The target is a nucleotidyltransferase domain protein from Bacteroidota.

Target sequence: MDRKQAIKLVKRYKKEISRLIKPTAVYLYGSYSRDEARDDSDIDVAVVINGREADWLSLSSQLWRAGWRVSSLIEPVLIDETRPSPLYDTVKRDGIAI

Starting nanobody (VHH) sequence: QVQLVESGGGVVQPGRSLRLSCAASGFTSSTYFGGWYRQAPGKQRELVAYINAKGAYIRYADSVKGRFTISRDNSKNTMYLQMNSLKPEDTAVYYCARLDLSRDFGEYWGQGTQVTVSS

This is the structural model for those sequences.
Amino acid sequence: MDRKQAIKLVKRYKKEISRLIKPTAVYLYGSYSRDEARDDSDIDVAVVINGREADWLSLSSQLWRAGWRVSSLIEPVLIDETRPSPLYDTVKRDGIAI
Amino acid sequence: QVQLVESGGGVVQPGRSLRLSCAASGFTSSTYFGGWYRQAPGKQRELVAYINAKGAYIRYADSVKGRFTISRDNSKNTMYLQMNSLKPEDTAVYYCARLDLSRDFGEYWGQGTQVTVSS
């Protein structure tokens, strides 16, 4: 699928997870954000929240399950915006805000 | 048939190190979210370290950041917690947990390993 179709799926995913959390940002990143995607590429989605006192393992699992309800290609990562991380730096630099 | 087994716990003096291992058996996939939890007597279980399925995102509790390191070795189906500069406050039973990201989304826990840091 092309980038436009991937963005449409991530918009649906953002809506799907709104009942679980209130993200401060959602990004499409990885191969689709770099225009290097193939038809079978994963749709990498960064879900950014204020991470204070969240059970990261449990919430990450729920976000993964929500992805399967939209597309099996969706691979979410939950990012704590209050903590430095190399992945968050990459996402802010190269990701497409949804 | 699926099982997580922790090892590496023990009694140590403050300032010393321990390395916990979480060996998995019976799993058909290495796609999982991993975590180490701990529970001290009379306290709620807390997540101290988290690693995502690809290993690209890691998160620690504030109380252990800078001292503990989570890692995983998919070839050995094993997850680790390196615990440096141990404090009496780190005394707890430590549990590994795995959320299998295959279609059943199974949640699996080890039976726990005791870590005691005595001053």

All structures and binding outcomes described here come from computation, not from measurement.

## Trial 1: L99W

L99W, in CDR3 of the binder (numbered sequentially along the chain), ranks far worse than the starting design, which remains the incumbent. Leu99 rests against Leu57 and Ser61 on a target helix. The variant cannot be placed reliably on the target, possibly because the indole is too bulky for this space.

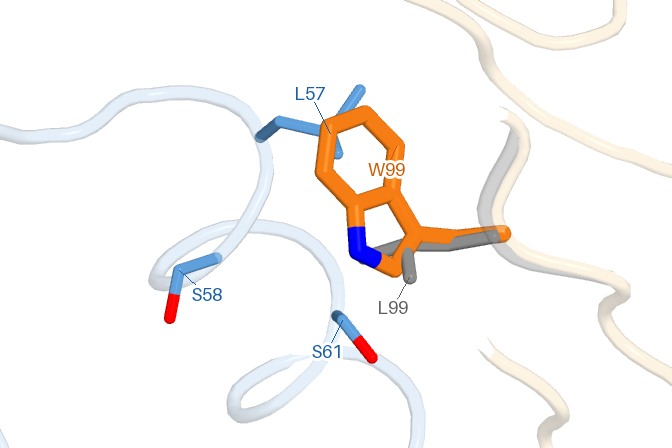
L99W laid onto the earlier design's pose, with the old side chain gray, the new one orange and target Leu57, Ser58 and Ser61 blue. Only one of the repeated predictions is pictured each time, with dashes for its possible hydrogen bonds; the description keeps to bonds found in a majority of the models.

## Trial 2: L101I

The CDR3 mutation L101I leaves predicted affinity about the same and is not kept. Either side chain lies against target Trp64, and binder Ala53 gains a contact with that ring in the variant. The indole appears to accept either aliphatic shape.

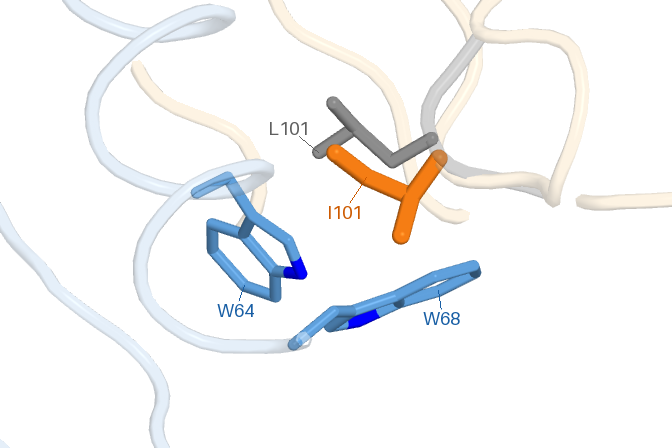
L101I beside target Trp64 and Trp68.

## Trial 3: F105L

With F105L, also in CDR3, computed binding is essentially unchanged, and the incumbent stays. Phe105 touches target Trp64, Arg65 and Trp68, whereas leucine reaches only Arg65. The contacts between this position and the tryptophans therefore seem to contribute little.

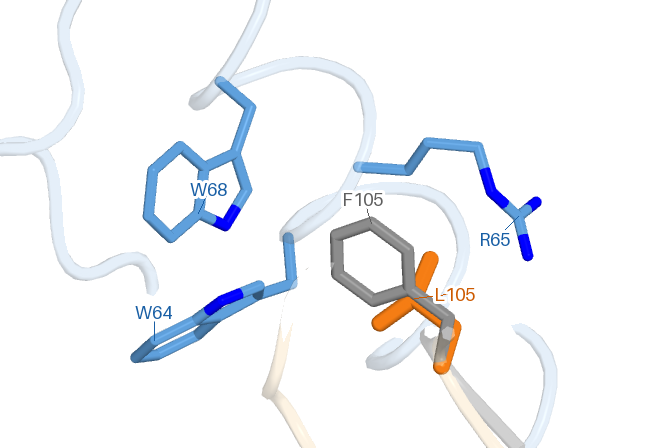
F105L with target Trp64, Arg65 and Trp68.

## Trial 4: R59Y

R59Y in CDR2 is strongly disfavored by the calculation. Arg59 lies against target Trp56 and forms a salt bridge with Asp80, despite the like charge of target Arg83 nearby. Tyrosine instead hydrogen-bonds to target Arg52 and touches Arg83. Among other shifts, binder Tyr37 loses its hydrogen bond to target Asp55, and binder Glu107 approaches that acid. The lost charge pairing and this new repulsion probably outweigh the contacts gained.

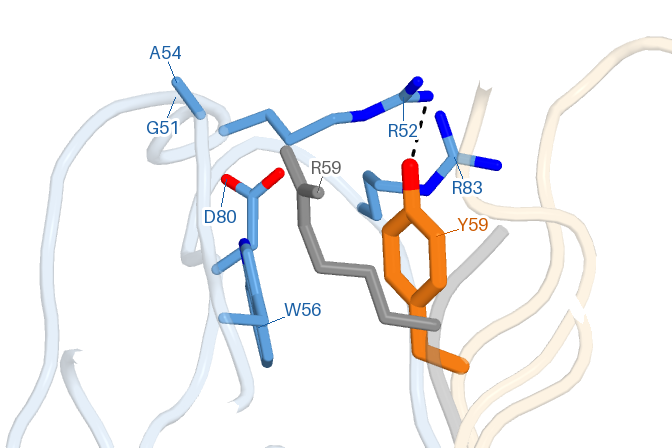
R59Y among target Arg52, Trp56, Asp80 and Arg83.

## Trial 5: Y50F

Predicted affinity falls sharply with Y50F in CDR2. Tyr50 sits against target Trp56, Leu57 and Ser60 and hydrogen-bonds to the serine. Phenylalanine preserves the hydrophobic contacts but loses Ser60, and a new backbone hydrogen bond between binder Phe105 and target Arg65 does not compensate. This points to the hydroxyl as an important anchor on the helix.

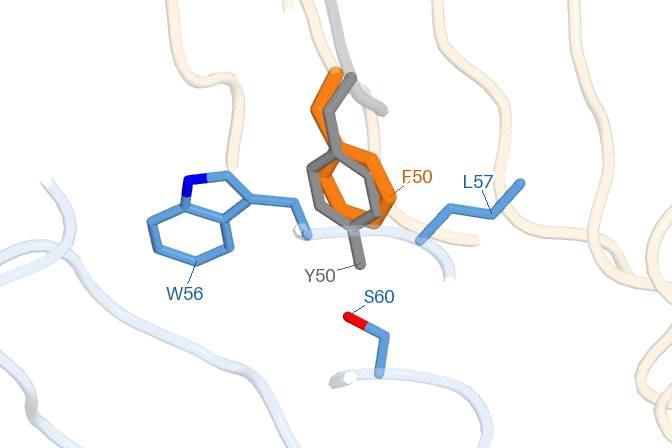
Y50F facing target Trp56, Leu57 and Ser60.

## Trial 6: Y57H

The CDR2 mutation Y57H ranks far worse than the incumbent. Tyr57 occupies a largely hydrophobic patch of target Trp56, Val77, Ile79, Ser85 and Leu87, and hydrogen-bonds to the backbone of Asp80. The histidine variant yields no dependable model of the complex. Its smaller, more polar ring may neither cover the patch nor reach that backbone.

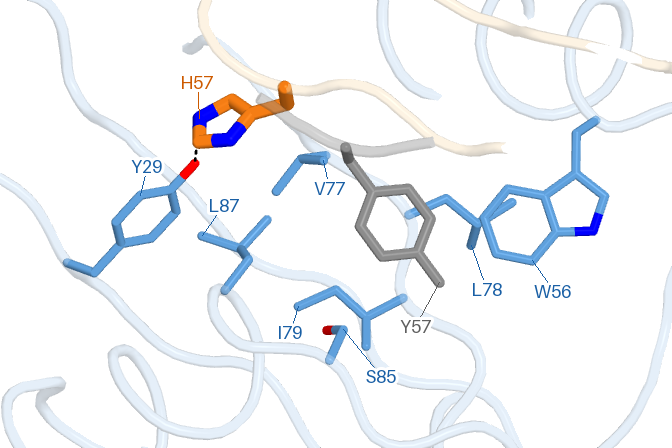
Y57H with target Trp56, Val77, Ile79, Ser85 and Leu87.

## Trial 7: Y50V

Computed binding goes down steeply with Y50V. Valine has neither the ring that meets target Trp56 and Leu57 nor the hydroxyl that bonds to Ser60. Losing both features is a plausible cause, although the variant's binding mode is too uncertain to show which contacts survive.

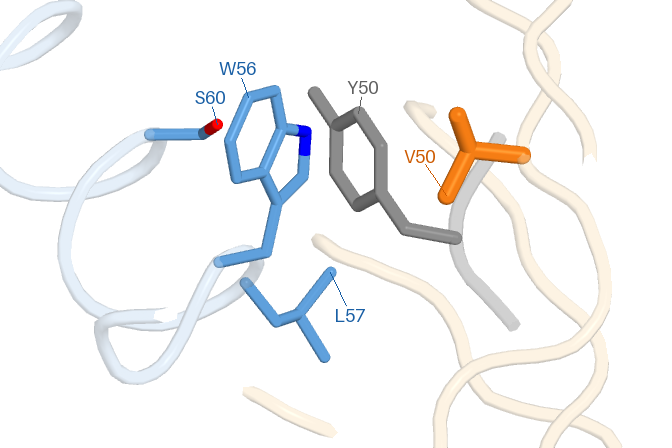
Y50V near target Trp56, Leu57 and Ser60.

## Trial 8: Y57F

The calculation heavily disfavors Y57F. Phenylalanine retains a ring suited to target Val77, Ile79 and Leu87, yet the variant has no well-defined position on the target. Because only the hydroxyl is removed, its hydrogen bond to the target Asp80 backbone probably helps seat CDR2.

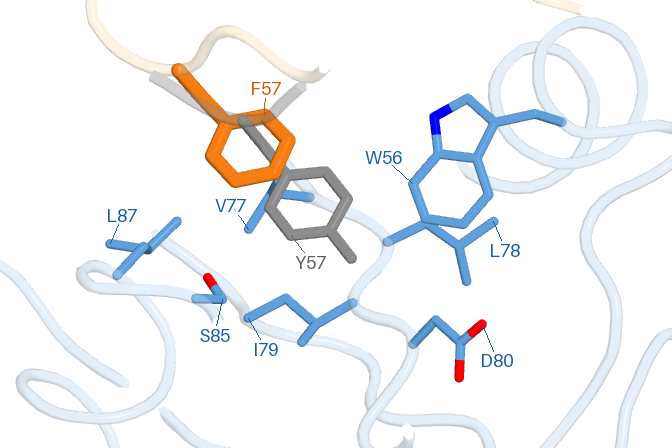
Y57F alongside target Trp56, Val77, Ile79, Asp80 and Leu87.

## Trial 9: K54Q

K54Q, in CDR2, ranks worse and is not kept. Lys54 forms salt bridges with an acidic cluster of target Asp42, Asp44 and Glu75, while neutral glutamine makes only a hydrogen bond to Glu75. Glutamine appears to complement this cluster less well, although one substitution cannot separate the effects of charge and shape.

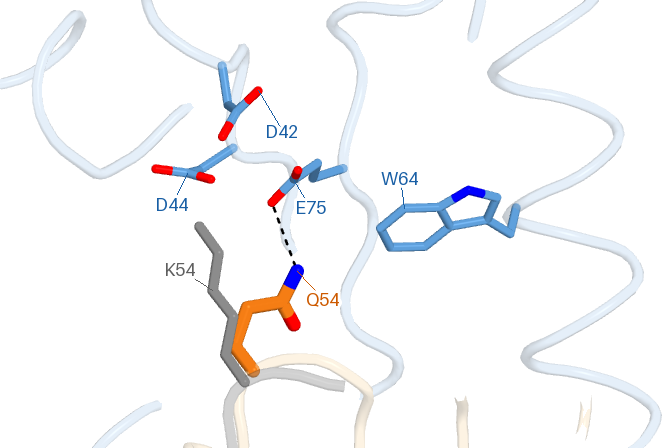
K54Q with target Asp42, Asp44, Trp64 and Glu75.

## Trial 10: Y50L

Y50L causes a large fall in predicted affinity. No trustworthy arrangement of the complex emerges to compare with the tyrosine's contacts at target Trp56, Leu57 and Ser60. Leucine, valine and phenylalanine all lack a group that can hydrogen-bond to the serine, which suggests that hydrophobicity alone is insufficient here.

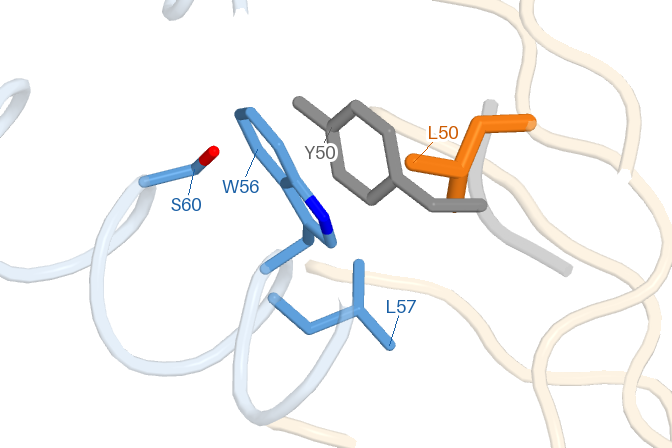
Y50L beside target Trp56, Leu57 and Ser60.

## Trial 11: G34F

With G34F in CDR1, the design ranks far worse. Gly34 only grazes target Leu57, and the placement of the variant is unresolved. A large ring may crowd neighboring binder residues or disturb the local backbone, but the target contacts do not establish a cause.

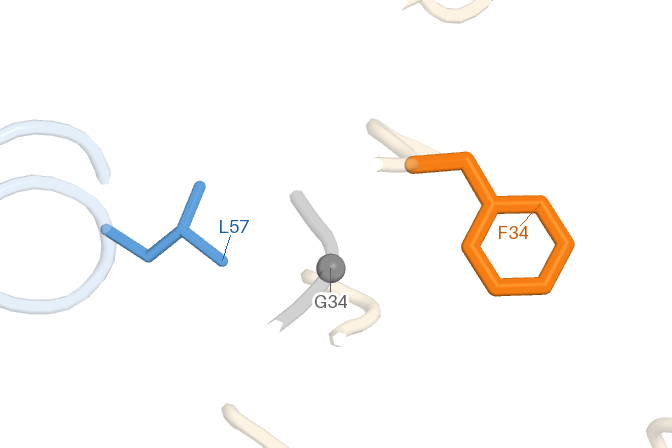
G34F near target Leu57.

## Trial 12: F33L

F33L in CDR1 ranks better, and this variant becomes the incumbent. Like phenylalanine, leucine contacts target Ser60, Ser61 and Trp64, while framework Tyr37 of the binder loses its contact with target Leu57. The smaller, more flexible side chain may fit the helix more comfortably, though the contacts alone do not explain the gain.

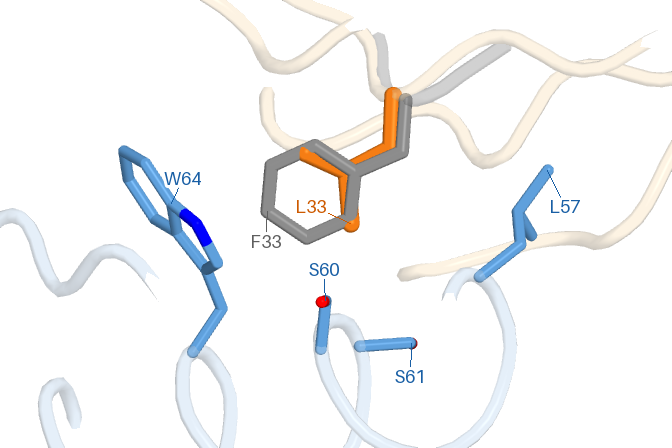
F33L facing target Leu57, Ser60, Ser61 and Trp64.

## Trial 13: Y57N

Computed binding goes down when Y57N is added to the F33L incumbent. Asparagine still touches target Val77 but gives up Ile79, Ser85 and Leu87, and hydrogen-bonds to the backbone of Leu78 in place of Asp80. Binder Tyr37 regains target Leu57. The substitute hydrogen bond may partly offset the poorer coverage of the hydrophobic patch.

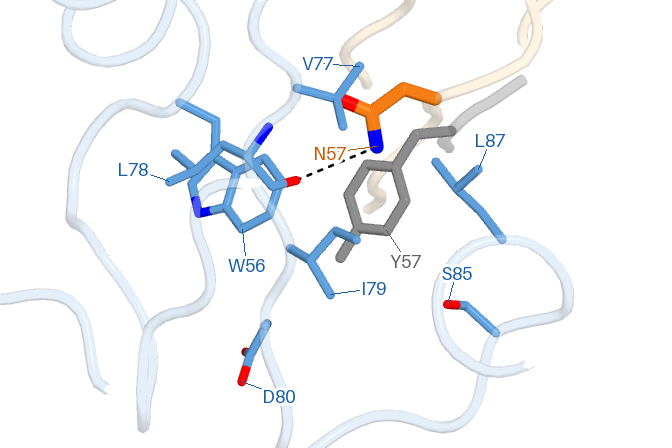
Y57N with target Val77, Leu78, Ile79, Asp80, Ser85 and Leu87.

## Trial 14: Y57V

Y57V is strongly disfavored by the calculation. Valine touches target Trp56 and Val77 but loses Ile79, Ser85, Leu87 and the bond to the Asp80 backbone. The changes extend further: binder Leu33 leaves target Ser61, Lys54 loses its salt bridge to target Asp42, and Tyr60 loses its backbone hydrogen bond to target Arg83. Tyr57 may thus help position other parts of the interface.

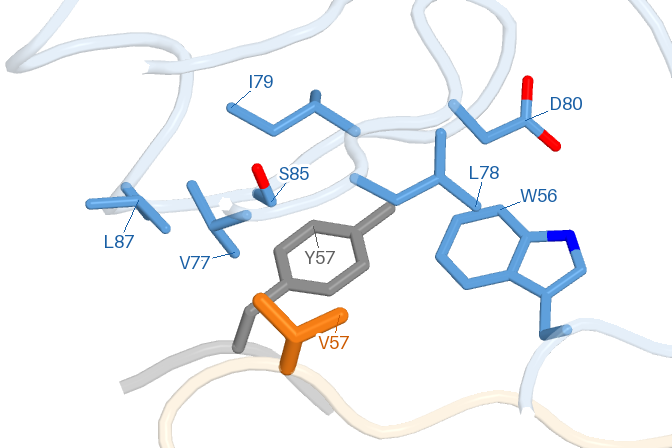
Y57V among target Trp56, Val77, Ile79, Asp80 and Leu87.

## Trial 15: G34D

Predicted affinity falls steeply with G34D. Glycine makes only marginal contact with target Leu57, and the aspartate variant cannot be modelled on the target with confidence. Since aromatic and acidic replacements fare similarly, the likely constraint is space or backbone geometry.

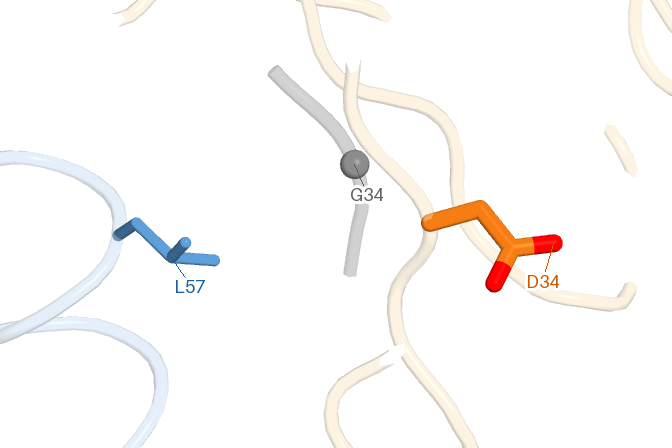
G34D beside target Leu57.

## Trial 16: Y57L

Y57L ranks far worse than the incumbent. Leucine keeps target Val77 and Leu87 but loses Ile79, Ser85 and the hydrogen bond to the Asp80 backbone. Binder Leu33 also separates from target Ser61 and Trp64, and binder Tyr50 no longer bonds to target Ser60. As with valine, a purely hydrophobic side chain seems unable to hold the interface in register.

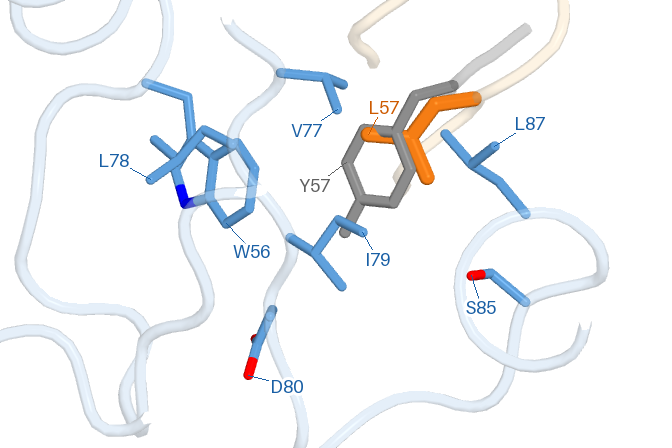
Y57L near target Val77, Ile79, Asp80, Ser85 and Leu87.

## Trial 17: L99V

With L99V in CDR3, predicted affinity rises, and the incumbent becomes F33L/L99V. Valine maintains the leucine's contacts with target Leu57 and Ser61, and binder Tyr37 again meets Leu57. That contact also returns in disfavored variants, so it cannot by itself explain the gain. Taken with L99W, the result suggests that a compact side chain fits best against this helix.

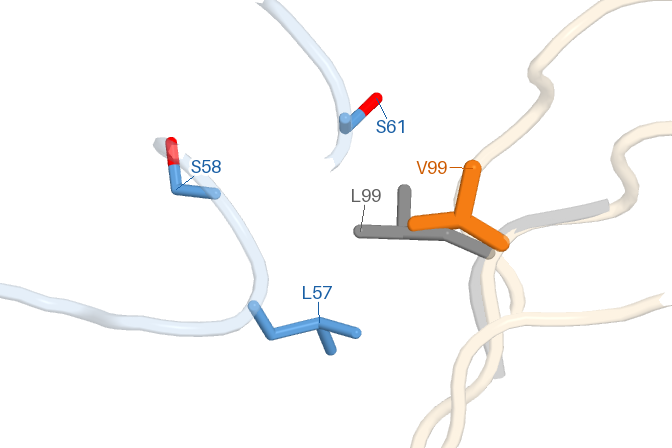
L99V with target Leu57, Ser58 and Ser61.

## Trial 18: K54H

K54H ranks about level with F33L/L99V and is not carried forward. Histidine replaces the salt bridges to target Asp42, Asp44 and Glu75 with a hydrogen bond to Glu75. Glutamine makes the same exchange and ranks worse, albeit in the starting background. The contacts do not account for this difference, and the salt bridges do not appear indispensable.

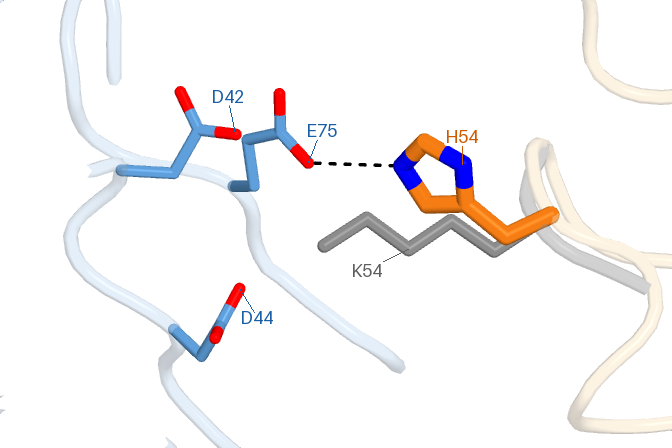
K54H facing target Asp42, Asp44 and Glu75.

## Trial 19: Y32F

Computed binding holds steady with Y32F in CDR1, so the incumbent is retained. Neither residue makes a persistent contact with the target, which is consistent with the hydroxyl being dispensable here.

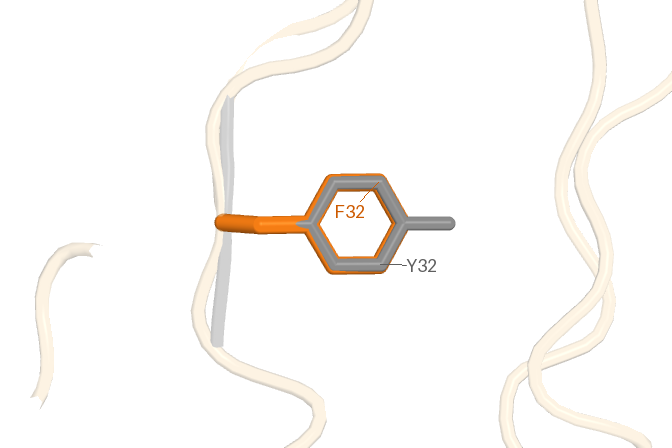
Y32F, with no target residue close enough to be drawn.

## Final design and target preferences

The best design overall is F33L/L99V, which ranks far better than the start and has a confidently predicted interface.

Final sequence: QVQLVESGGGVVQPGRSLRLSCAASGFTSSTYLGGWYRQAPGKQRELVAYINAKGAYIRYADSVKGRFTISRDNSKNTMYLQMNSLKPEDTAVYYCARVDLSRDFGEYWGQGTQVTVSS

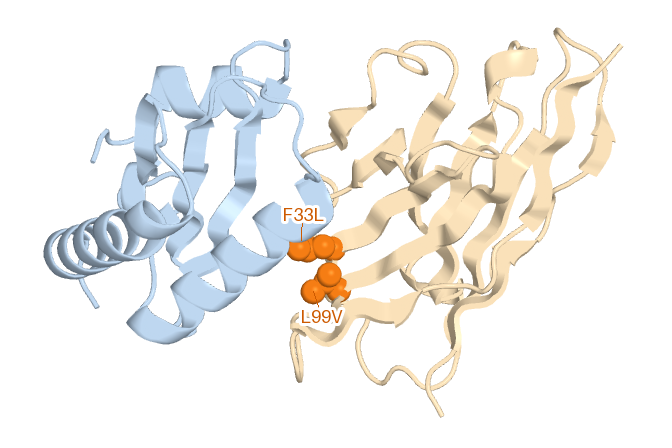
The final complex, with the target pale blue, the binder pale orange and the side chains changed by F33L/L99V as orange spheres.

The predictions favor a binder anchored through CDR2 by tyrosines at positions 50 and 57, each combining ring packing with a hydrogen bond. Tyr50 covers target Trp56 and Leu57 and bonds to Ser60, while Tyr57 spans the patch around target Val77, Ile79 and Leu87 and bonds to the Asp80 backbone. Arginine is favored over tyrosine at binder position 59, where it pairs with target Asp80. At position 54, lysine or histidine suits the target's acidic cluster.

Against the target helix bearing Leu57, Ser61 and Trp64, the calculation prefers modest aliphatic side chains, with leucine at binder position 33 and valine at 99. It tolerates isoleucine at 101, leucine at 105 and phenylalanine at 32. Binder framework residues Tyr37, Leu47, Tyr60 and Asp62 complete the modelled interface at target Asp55, Trp56, Leu57 and Arg83, but their preferences are untested.

The predictions argue against tryptophan at binder position 99, glutamine at 54 and a bulky or acidic replacement for Gly34. Most consistently, they disfavor replacing Tyr50 or Tyr57, even with phenylalanine.